# Fitting a nanobody to a tyrosine-rich helical surface

How can a nanobody's loops cover a surface where tyrosine rings and aliphatic side chains lie among charged groups? Burying nonpolar surface is favorable, but any polar group buried with it needs a partner to replace water. That is the problem posed by the helices and adjoining loops of this target, an outer membrane lipoprotein from Nitrospirota.

Target sequence: MEMKKSTWRKGVILSILALLLTSPLMAEENPYDKAVRAYMKKDFRTAVKYLKEYVAQKPDAQAYYLLGYALYKQKRHAESAKYFEEAYILDPNISPVITK

Starting nanobody: QVQLQESGGGLVQPGGSLRLSCAASGFTDDILKMGWFRQAPGKEREFVAASDLIIGGTNYADSVKGRFTISTDNAKNTVYLQMNSLNSGDTAVYYCAALLLFTSLSFRESNVSYWGQGTQVTVSS

Predicted complex (target, then binder):
Amino acid sequence: MEMKKSTWRKGVILSILALLLTSPLMAEENPYDKAVRAYMKKDFRTAVKYLKEYVAQKPDAQAYYLLGYALYKQKRHAESAKYFEEAYILDPNISPVITK
Amino acid sequence: QVQLQESGGGLVQPGGSLRLSCAASGFTDDILKMGWFRQAPGKEREFVAASDLIIGGTNYADSVKGRFTISTDNAKNTVYLQMNSLNSGDTAVYYCAALLLFTSLSFRESNVSYWGQGTQVTVSS
Repeated sequence: MEMKKSTWRKGVILSILALLLTSPLMAEENPYDKAVRAYMKKDFRTAVKYLKEYVAQKPDAQAYYLLGYALYKQKRHAESAKYFEEAYILDPNISPVITK
Repeated sequence: QVQLQESGGGLVQPGGSLRLSCAASGFTDDILKMGWFRQAPGKEREFVAASDLIIGGTNYADSVKGRFTISTDNAKNTVYLQMNSLNSGDTAVYYCAALLLFTSLSFRESNVSYWGQGTQVTVSS
């Protein structure tokens, strides 16, 4: 490994980033974060499961809205519309959903 | 992470039309909504129109309803604003905006995740 001054500084930055990325202290993740991760992987069934767990503990407009999107992706349109309405009830400033 | 590029602005006579385009690039899979804001000289930036890229719904400011039409091409991650019956009150810098999954549920200025650099629309009498 060549130890040029600029290479050495890049190596230190990469090591710090690797340490941060491998931190083991994130052992328990709440259901909302699990749902977001599942949604990003296009696992909409799992996203719905965790979002339902999350809102069962406490009503949350953002969680209801994400439920609406996840259900829509599964073509569960009636359920999707219901959760968009729940989100609007909690936060009337949410952009309206217009079905077509 | 997401770049927005507007085009289509320019100078137009009252009653004329323009079509704005905004192409999104980068990590676009998480974009929920795209739309347009505008800022006239000496005024605050205001909402114009938005499209929901997931479910296809649209929303418009009252001042542009019936004159402006927002549309999308999801295959190109592009949103368009067709502006008809333009008047001097429409003179502004028009900004493309994108709202991502983790920021907010409402398409409001304070919740926008990414902004374009703006395109000037001038309606000259």

All structures and outcomes here are computed predictions, with nothing measured in a laboratory. Numbering runs sequentially along each chain and follows no antibody scheme. Mutations are always in the binder, and each design is compared with the current lead, initially the starting nanobody.

## D52->I

What happens when an aspartate in CDR2 becomes hydrophobic?

Prediction: Predicted binding is reduced, and the model cannot place the binder reliably. Binder D52 lies against target Y69 and hydrogen-bonds to it. An isoleucine side chain cannot make that bond, which probably explains the loss.

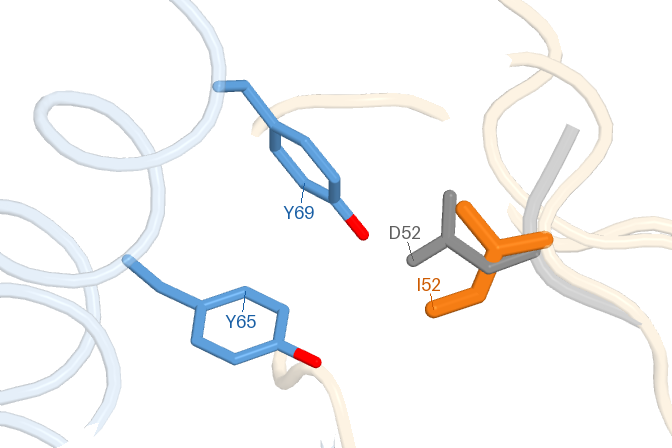
D52->I beside target Y65 and Y69, with the old side chain gray, the new one orange and target residues blue. Throughout, dashed lines are the polar contacts of just the one model drawn; the text counts only contacts that most of the models share.

## I54->G + G57->L + S106->N

Can CDR2 redistribute its bulk while CDR3 gains an amide?

Prediction: Predicted binding is weaker, with no dependable pose. Glycine removes the side chain that rests on target Y69, and asparagine may disturb the serine's hydrogen bond to the target N93 backbone. Binder G57 has no regular partner, but its mutation could also contribute.

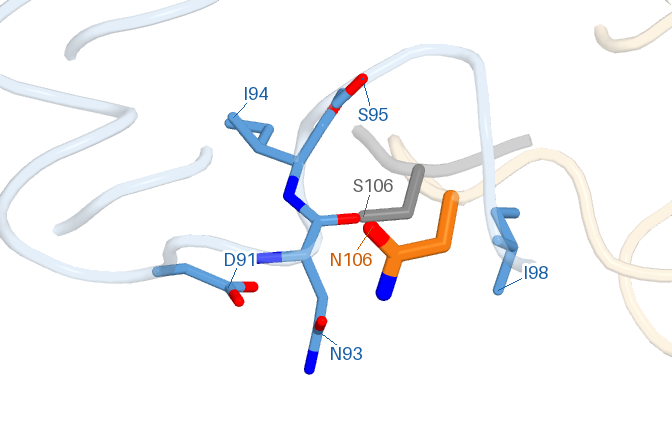
S106->N near target D91, N93, I94 and S95.

## I55->F + S104->E + F107->M

Does an aromatic ring suit position 55, alongside two CDR3 changes?

Prediction: The combination reduces predicted binding and leaves the pose uncertain. Of the original residues, only I55 has consistent partners, target Y72 and F84. Phenylalanine may crowd them, although the other mutations cannot be excluded.

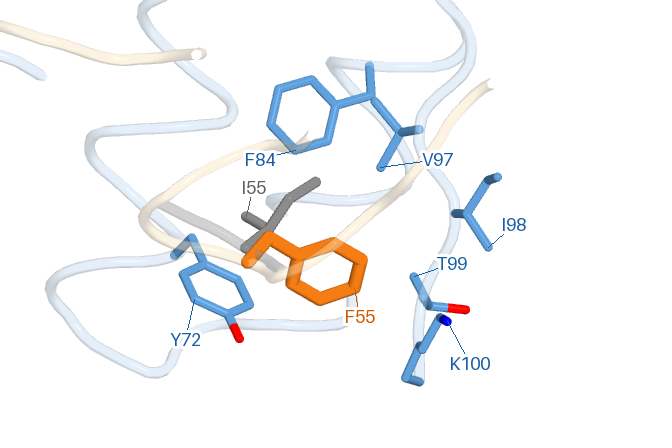
I55->F near target Y72, F84 and V97.

## L32->R + F107->Y + R108->E

What follows from adding a charge, reversing another and introducing a hydroxyl?

Prediction: Predicted binding is weaker, and no reliable complex emerges. Binder L32 lies against target Y69, where arginine could be costly to bury. Binder F107 lacks a steady contact, and R108 only grazes target N93.

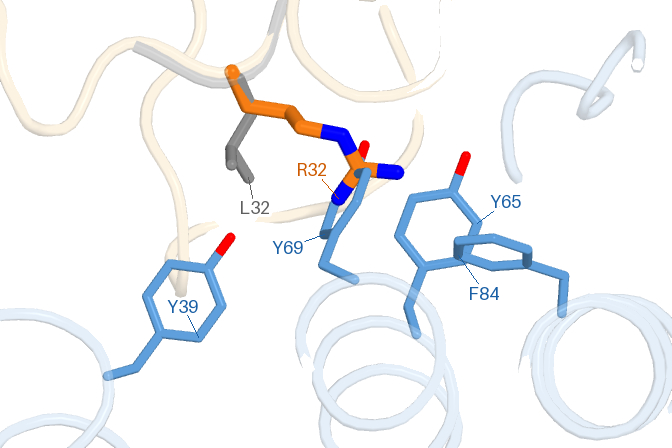
L32->R near target Y39, Y65 and Y69.

## F102->L + T103->A

How does CDR3 respond to two smaller side chains?

Prediction: Predicted binding is essentially unchanged, so the starting nanobody remains the current lead. Leucine keeps the phenylalanine's contact with target V36 but loses target M40. New contacts may compensate: the A103 backbone hydrogen-bonds to target Q62, and binder D30 reaches M40.

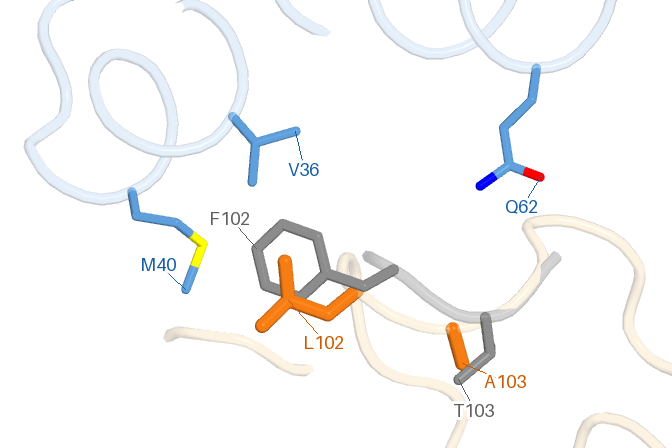
F102->L + T103->A with target V36, M40 and Q62.

## D52->Q + L105->R + F107->L

Can longer polar side chains serve at 52 and 105, with leucine at 107?

Prediction: Predicted binding is reduced, without a trustworthy pose. The mutations put two contacts at risk: the D52 hydrogen bond to target Y69, and the fit of L105 among target Q62, Y65 and I94. Either could account for the result.

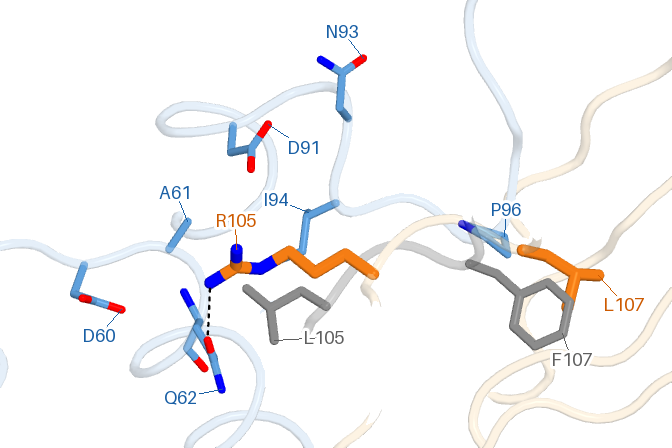
L105->R + F107->L near target A61, Q62, D91 and I94.

## I54->W + I55->Y

Do the target's aromatic rings pair well with aromatic partners in CDR2?

Prediction: This pair weakens predicted binding, and the binder's placement becomes unclear. Binder I54 normally meets target Y69, while I55 meets target Y72 and F84. The larger rings may not fit those spaces.

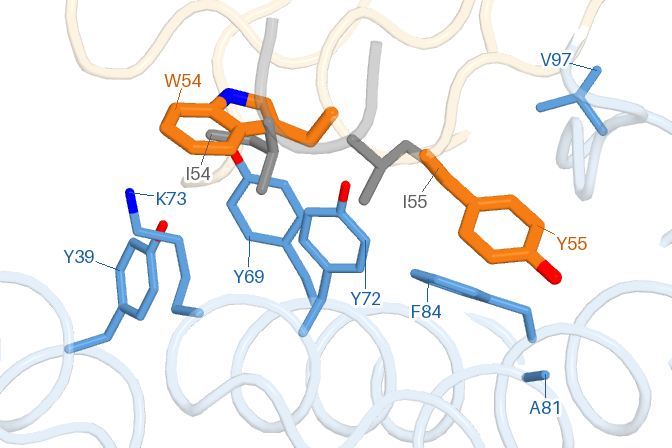
I54->W + I55->Y near target Y69, Y72, K73 and F84.

## L32->S + L101->P + R108->K

What if two interface leucines become serine and proline, with lysine at 108?

Prediction: Predicted binding is improved, and this design becomes the current lead. S32 retains contact with target Y69. P101 keeps the leucine's partners, target Y39 and L66, and adds Y69, while K108 has no steady partner.

Elsewhere, binder D30 gains a salt bridge to target K42, and the F102 backbone gains hydrogen bonds to target Y32 and Q62. Proline restricts backbone rotation and may hold CDR3 in a suitable shape, but its effect is not isolated.

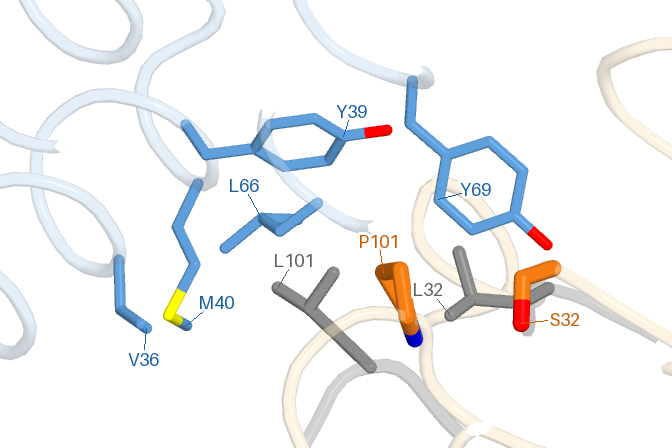
L32->S + L101->P with target Y39, L66 and Y69.

## D30->M + K33->Y + S106->L

How does the interface respond when three polar residues become more hydrophobic?

Prediction: Predicted binding is weaker. M30 trades the salt bridge to target K42 for packing against target Y39 and M40. Y33 hydrogen-bonds to target Y69, where lysine bonds to target S95, and L106 presses closer to target N93 and I94. Binder D29 takes over the K42 bridge, so the contacts offer no clear cause.

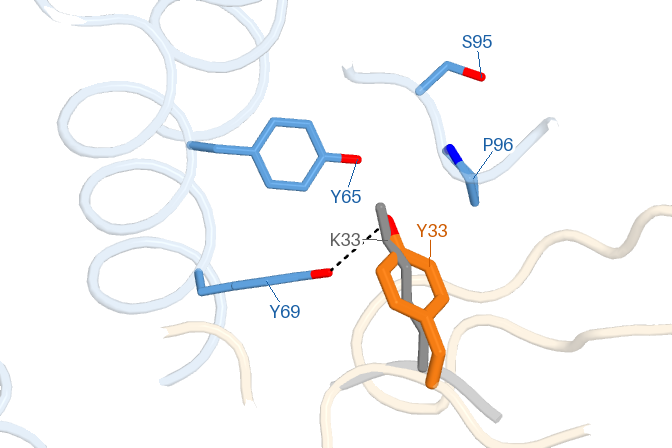
K33->Y with target Y65, Y69, S95 and P96.

## S32->L + P101->L + L105->I

What happens if both leucines return and L105 becomes its isomer?

Prediction: The result is reduced predicted binding. Positions 32 and 101 keep their partners, but I105 loses the leucine's contacts with target A61 and Q62 and its backbone hydrogen bond to target S95. Branching nearer the backbone may fit poorly here. The reversions may matter too, and binder D30 loses its salt bridge.

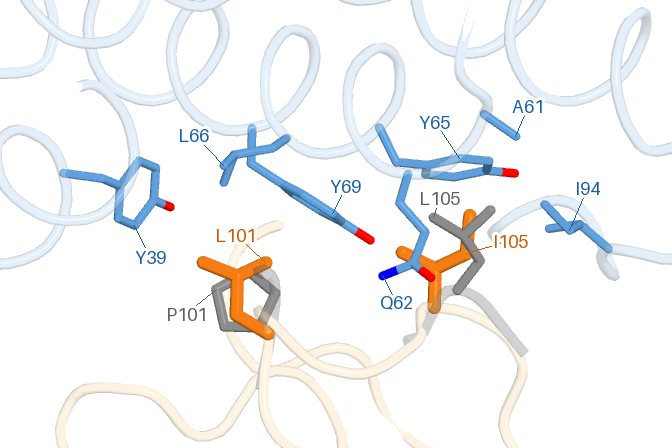
P101->L + L105->I with target Y39, A61, Q62, Y65 and I94.

## D52->S

Can a hydroxyl stand in for the carboxylate?

Prediction: Predicted binding is far weaker, and the pose is unresolved. In the current lead, D52 hydrogen-bonds to target Y69 and touches target V97. Serine is shorter and neutral, so this and the isoleucine result suggest that aspartate's reach or charge matters.

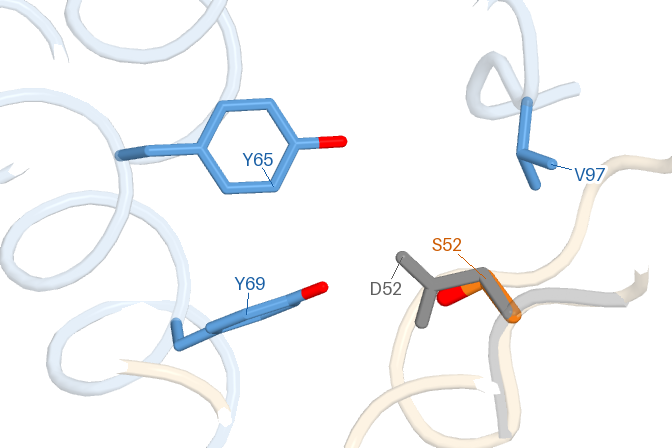
D52->S near target Y65, Y69 and V97.

## G56->L

Is there room for a side chain at this CDR2 glycine?

Prediction: Leucine greatly reduces predicted binding, leaving no reliable placement. G56 only brushes target V97 and T99, so lost contacts explain little. The loop may need a backbone conformation that favors glycine.

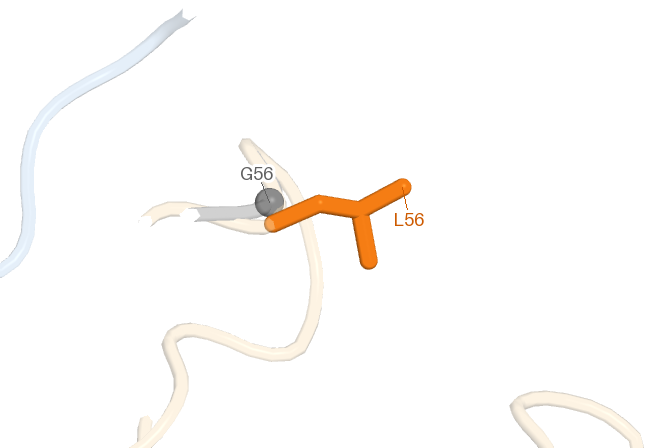
G56->L, with no target residue close enough to be drawn.

## F102->M

Can a flexible hydrophobic chain replace this ring?

Prediction: Predicted binding is much weaker, with no convincing complex. F102 rests against target V36, M40 and L66 while its backbone bonds to target Y32 and Q62. Methionine's flexibility may unsettle this arrangement. Ring loss alone is a doubtful explanation, since leucine is tolerated in an earlier pair of mutations.

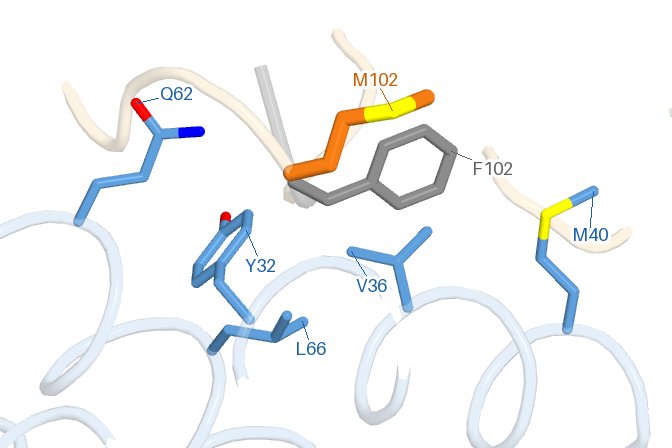
F102->M near target Y32, V36, M40, Q62 and L66.

## F102->H

What about a smaller, more polar ring?

Prediction: Predicted binding is stronger, and H102 enters the current lead. Histidine keeps both backbone hydrogen bonds and the contact with target V36, but gives up target M40 and L66. Binder P101 moves from L66 to M40, K33 bonds to target Y65, and S104 meets target Y69. The gain may come from these surrounding adjustments.

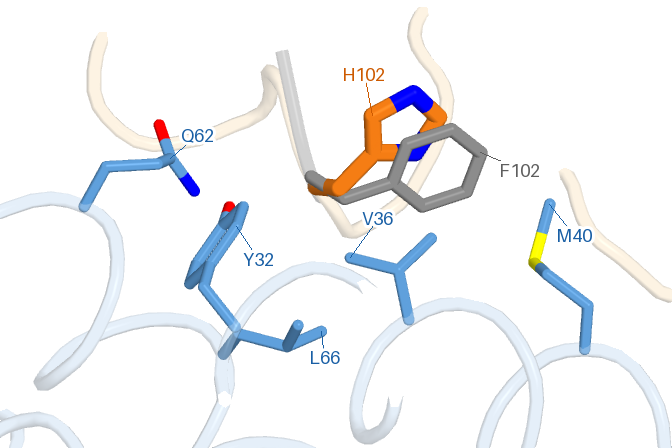
F102->H with target Y32, V36, M40, Q62 and L66.

## S106->R

How does a long, positive side chain fare beside the target's loop?

Prediction: Predicted binding is sharply reduced. Serine only skims target I94, S95 and P96, whereas arginine forms a salt bridge with target D91 and lies against N93. However, binder I54, P101 and S104 lose contact with target K73, M40 and Y69, respectively. The bridge may cost more in packing than it returns.

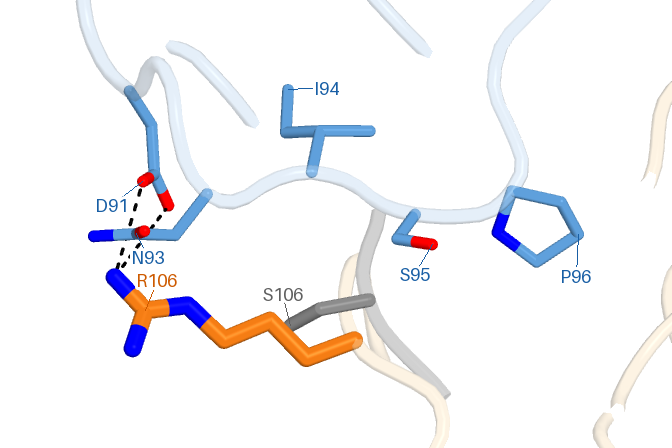
S106->R with target D91, N93, I94, S95 and P96.

## I54->P + T58->V

Does CDR2 accommodate a proline and a nearby valine?

Prediction: Predicted binding is far weaker, and the model settles on no firm pose. I54 contacts target Y69, Y72 and K73, while T58 hardly reaches target V97. Proline could both remove packing and distort the loop, although it is not tested alone.

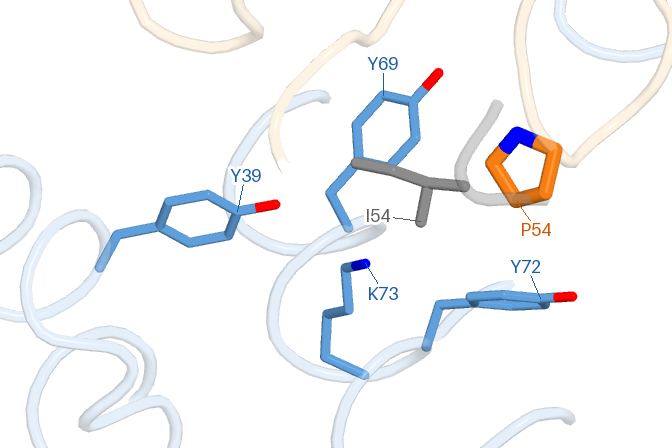
I54->P near target Y39, Y69, Y72 and K73.

## D29->G + H102->F + S106->R

What does R106 do in company with G29 and a restored F102?

Prediction: Together they improve predicted binding, and all three pass into the current lead. R106 again bridges to target D91. F102 regains target M40 and L66 but loses its backbone bond to target Q62. G29 gives up a marginal contact with target K42, while neighboring binder D30 gains a hydrogen bond to target Y39 and a salt bridge to target K73.

Glycine may let CDR1 adjust, but no single mutation can take the credit. The effects at 102 and 106 appear to depend on the surrounding sequence.

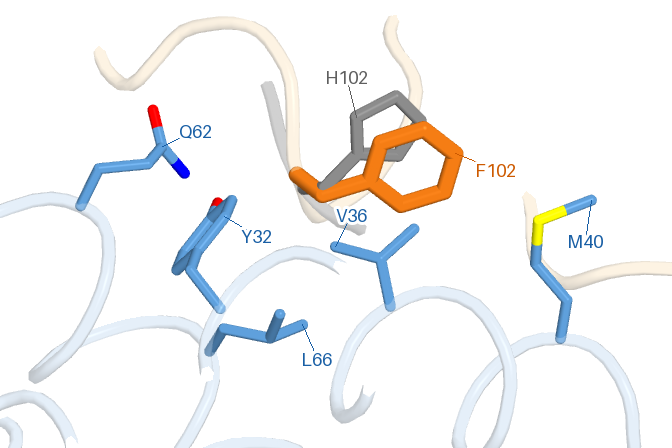
H102->F with target Y32, V36, M40, Q62 and L66.

## A50->N + F102->W

How does a larger ring at 102 fare alongside an amide at 50?

Prediction: Predicted binding is stronger, making this the current lead. W102 keeps the backbone bond to target Y32 and the contacts with target V36 and M40, and exchanges L66 for packing against target Y32 and Y39. N50 loses alanine's contact with target P96.

The pose shifts: binder K33 bonds to target Y65, I55 reaches target V97, and D30 releases target Y39 and K73. The broad indole plausibly suits this aromatic patch, though N50 may contribute.

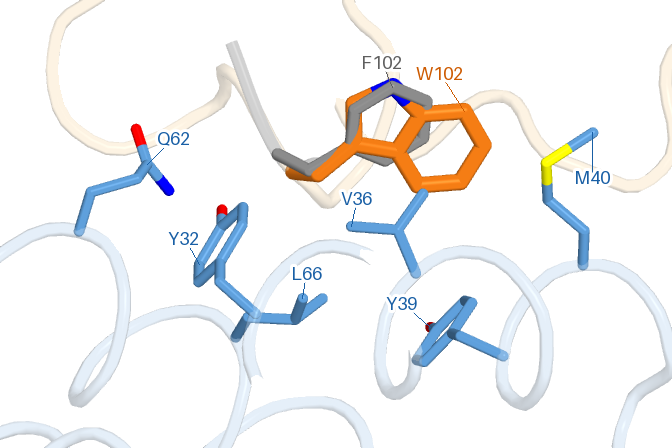
F102->W with target Y32, V36, Y39 and M40.

## T103->N

Does an amide next to the tryptophan make a difference?

Prediction: Predicted binding is about the same, and the current lead keeps T103. Either residue makes only glancing contact with target Q62. Binder W102 gains contact with target L66, without evident benefit.

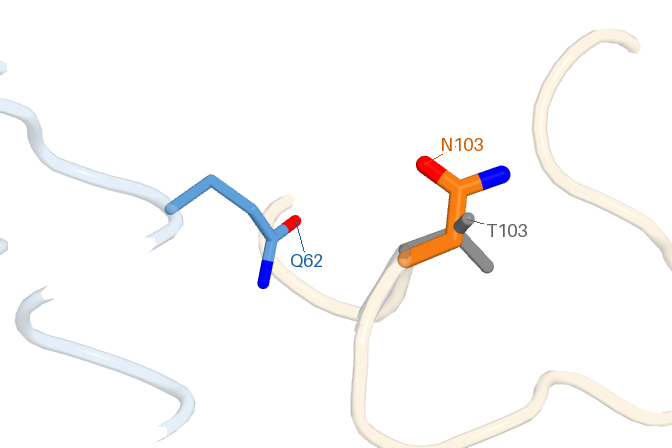
T103->N beside target Q62.

## D29->G + L32->S + A50->N + L101->P + F102->W + S106->R + R108->K

The best design overall is the one reached with A50->N + F102->W. Its predicted binding is far stronger than the starting nanobody's, and its interface is modelled with confidence.

Final sequence: QVQLQESGGGLVQPGGSLRLSCAASGFTGDISKMGWFRQAPGKEREFVANSDLIIGGTNYADSVKGRFTISTDNAKNTVYLQMNSLNSGDTAVYYCAALLPWTSLRFKESNVSYWGQGTQVTVSS

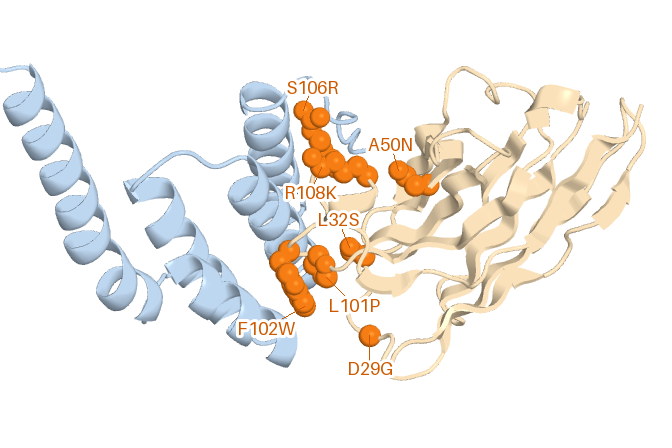
The final complex, with the target pale blue, the binder pale orange and side chains that differ from the start as orange spheres.

## What this target wants from a binder

The predictions favor surrounding target Y69 with mixed chemistry: a hydrogen-bonding aspartate at binder position 52, isoleucines at 54 and 55, and compact S32, P101 and S104. At binder 102, they favor a ring against target V36 and a backbone bond to target Y32, with tryptophan in the best combination. Leucine suits binder 105, among target A61, Q62, Y65 and I94. Binder K33 and N59 add hydrogen bonds to target Y65 and S95, while the R106 bridge to target D91 is favored only alongside other mutations.

The predictions disfavor isoleucine or serine at 52, leucine at 56 and methionine at 102. Designs replacing I54, I55 or L105 also have weaker predicted binding, though each carries several mutations. A new contact is best judged together with what the rest of the interface gives up to make it.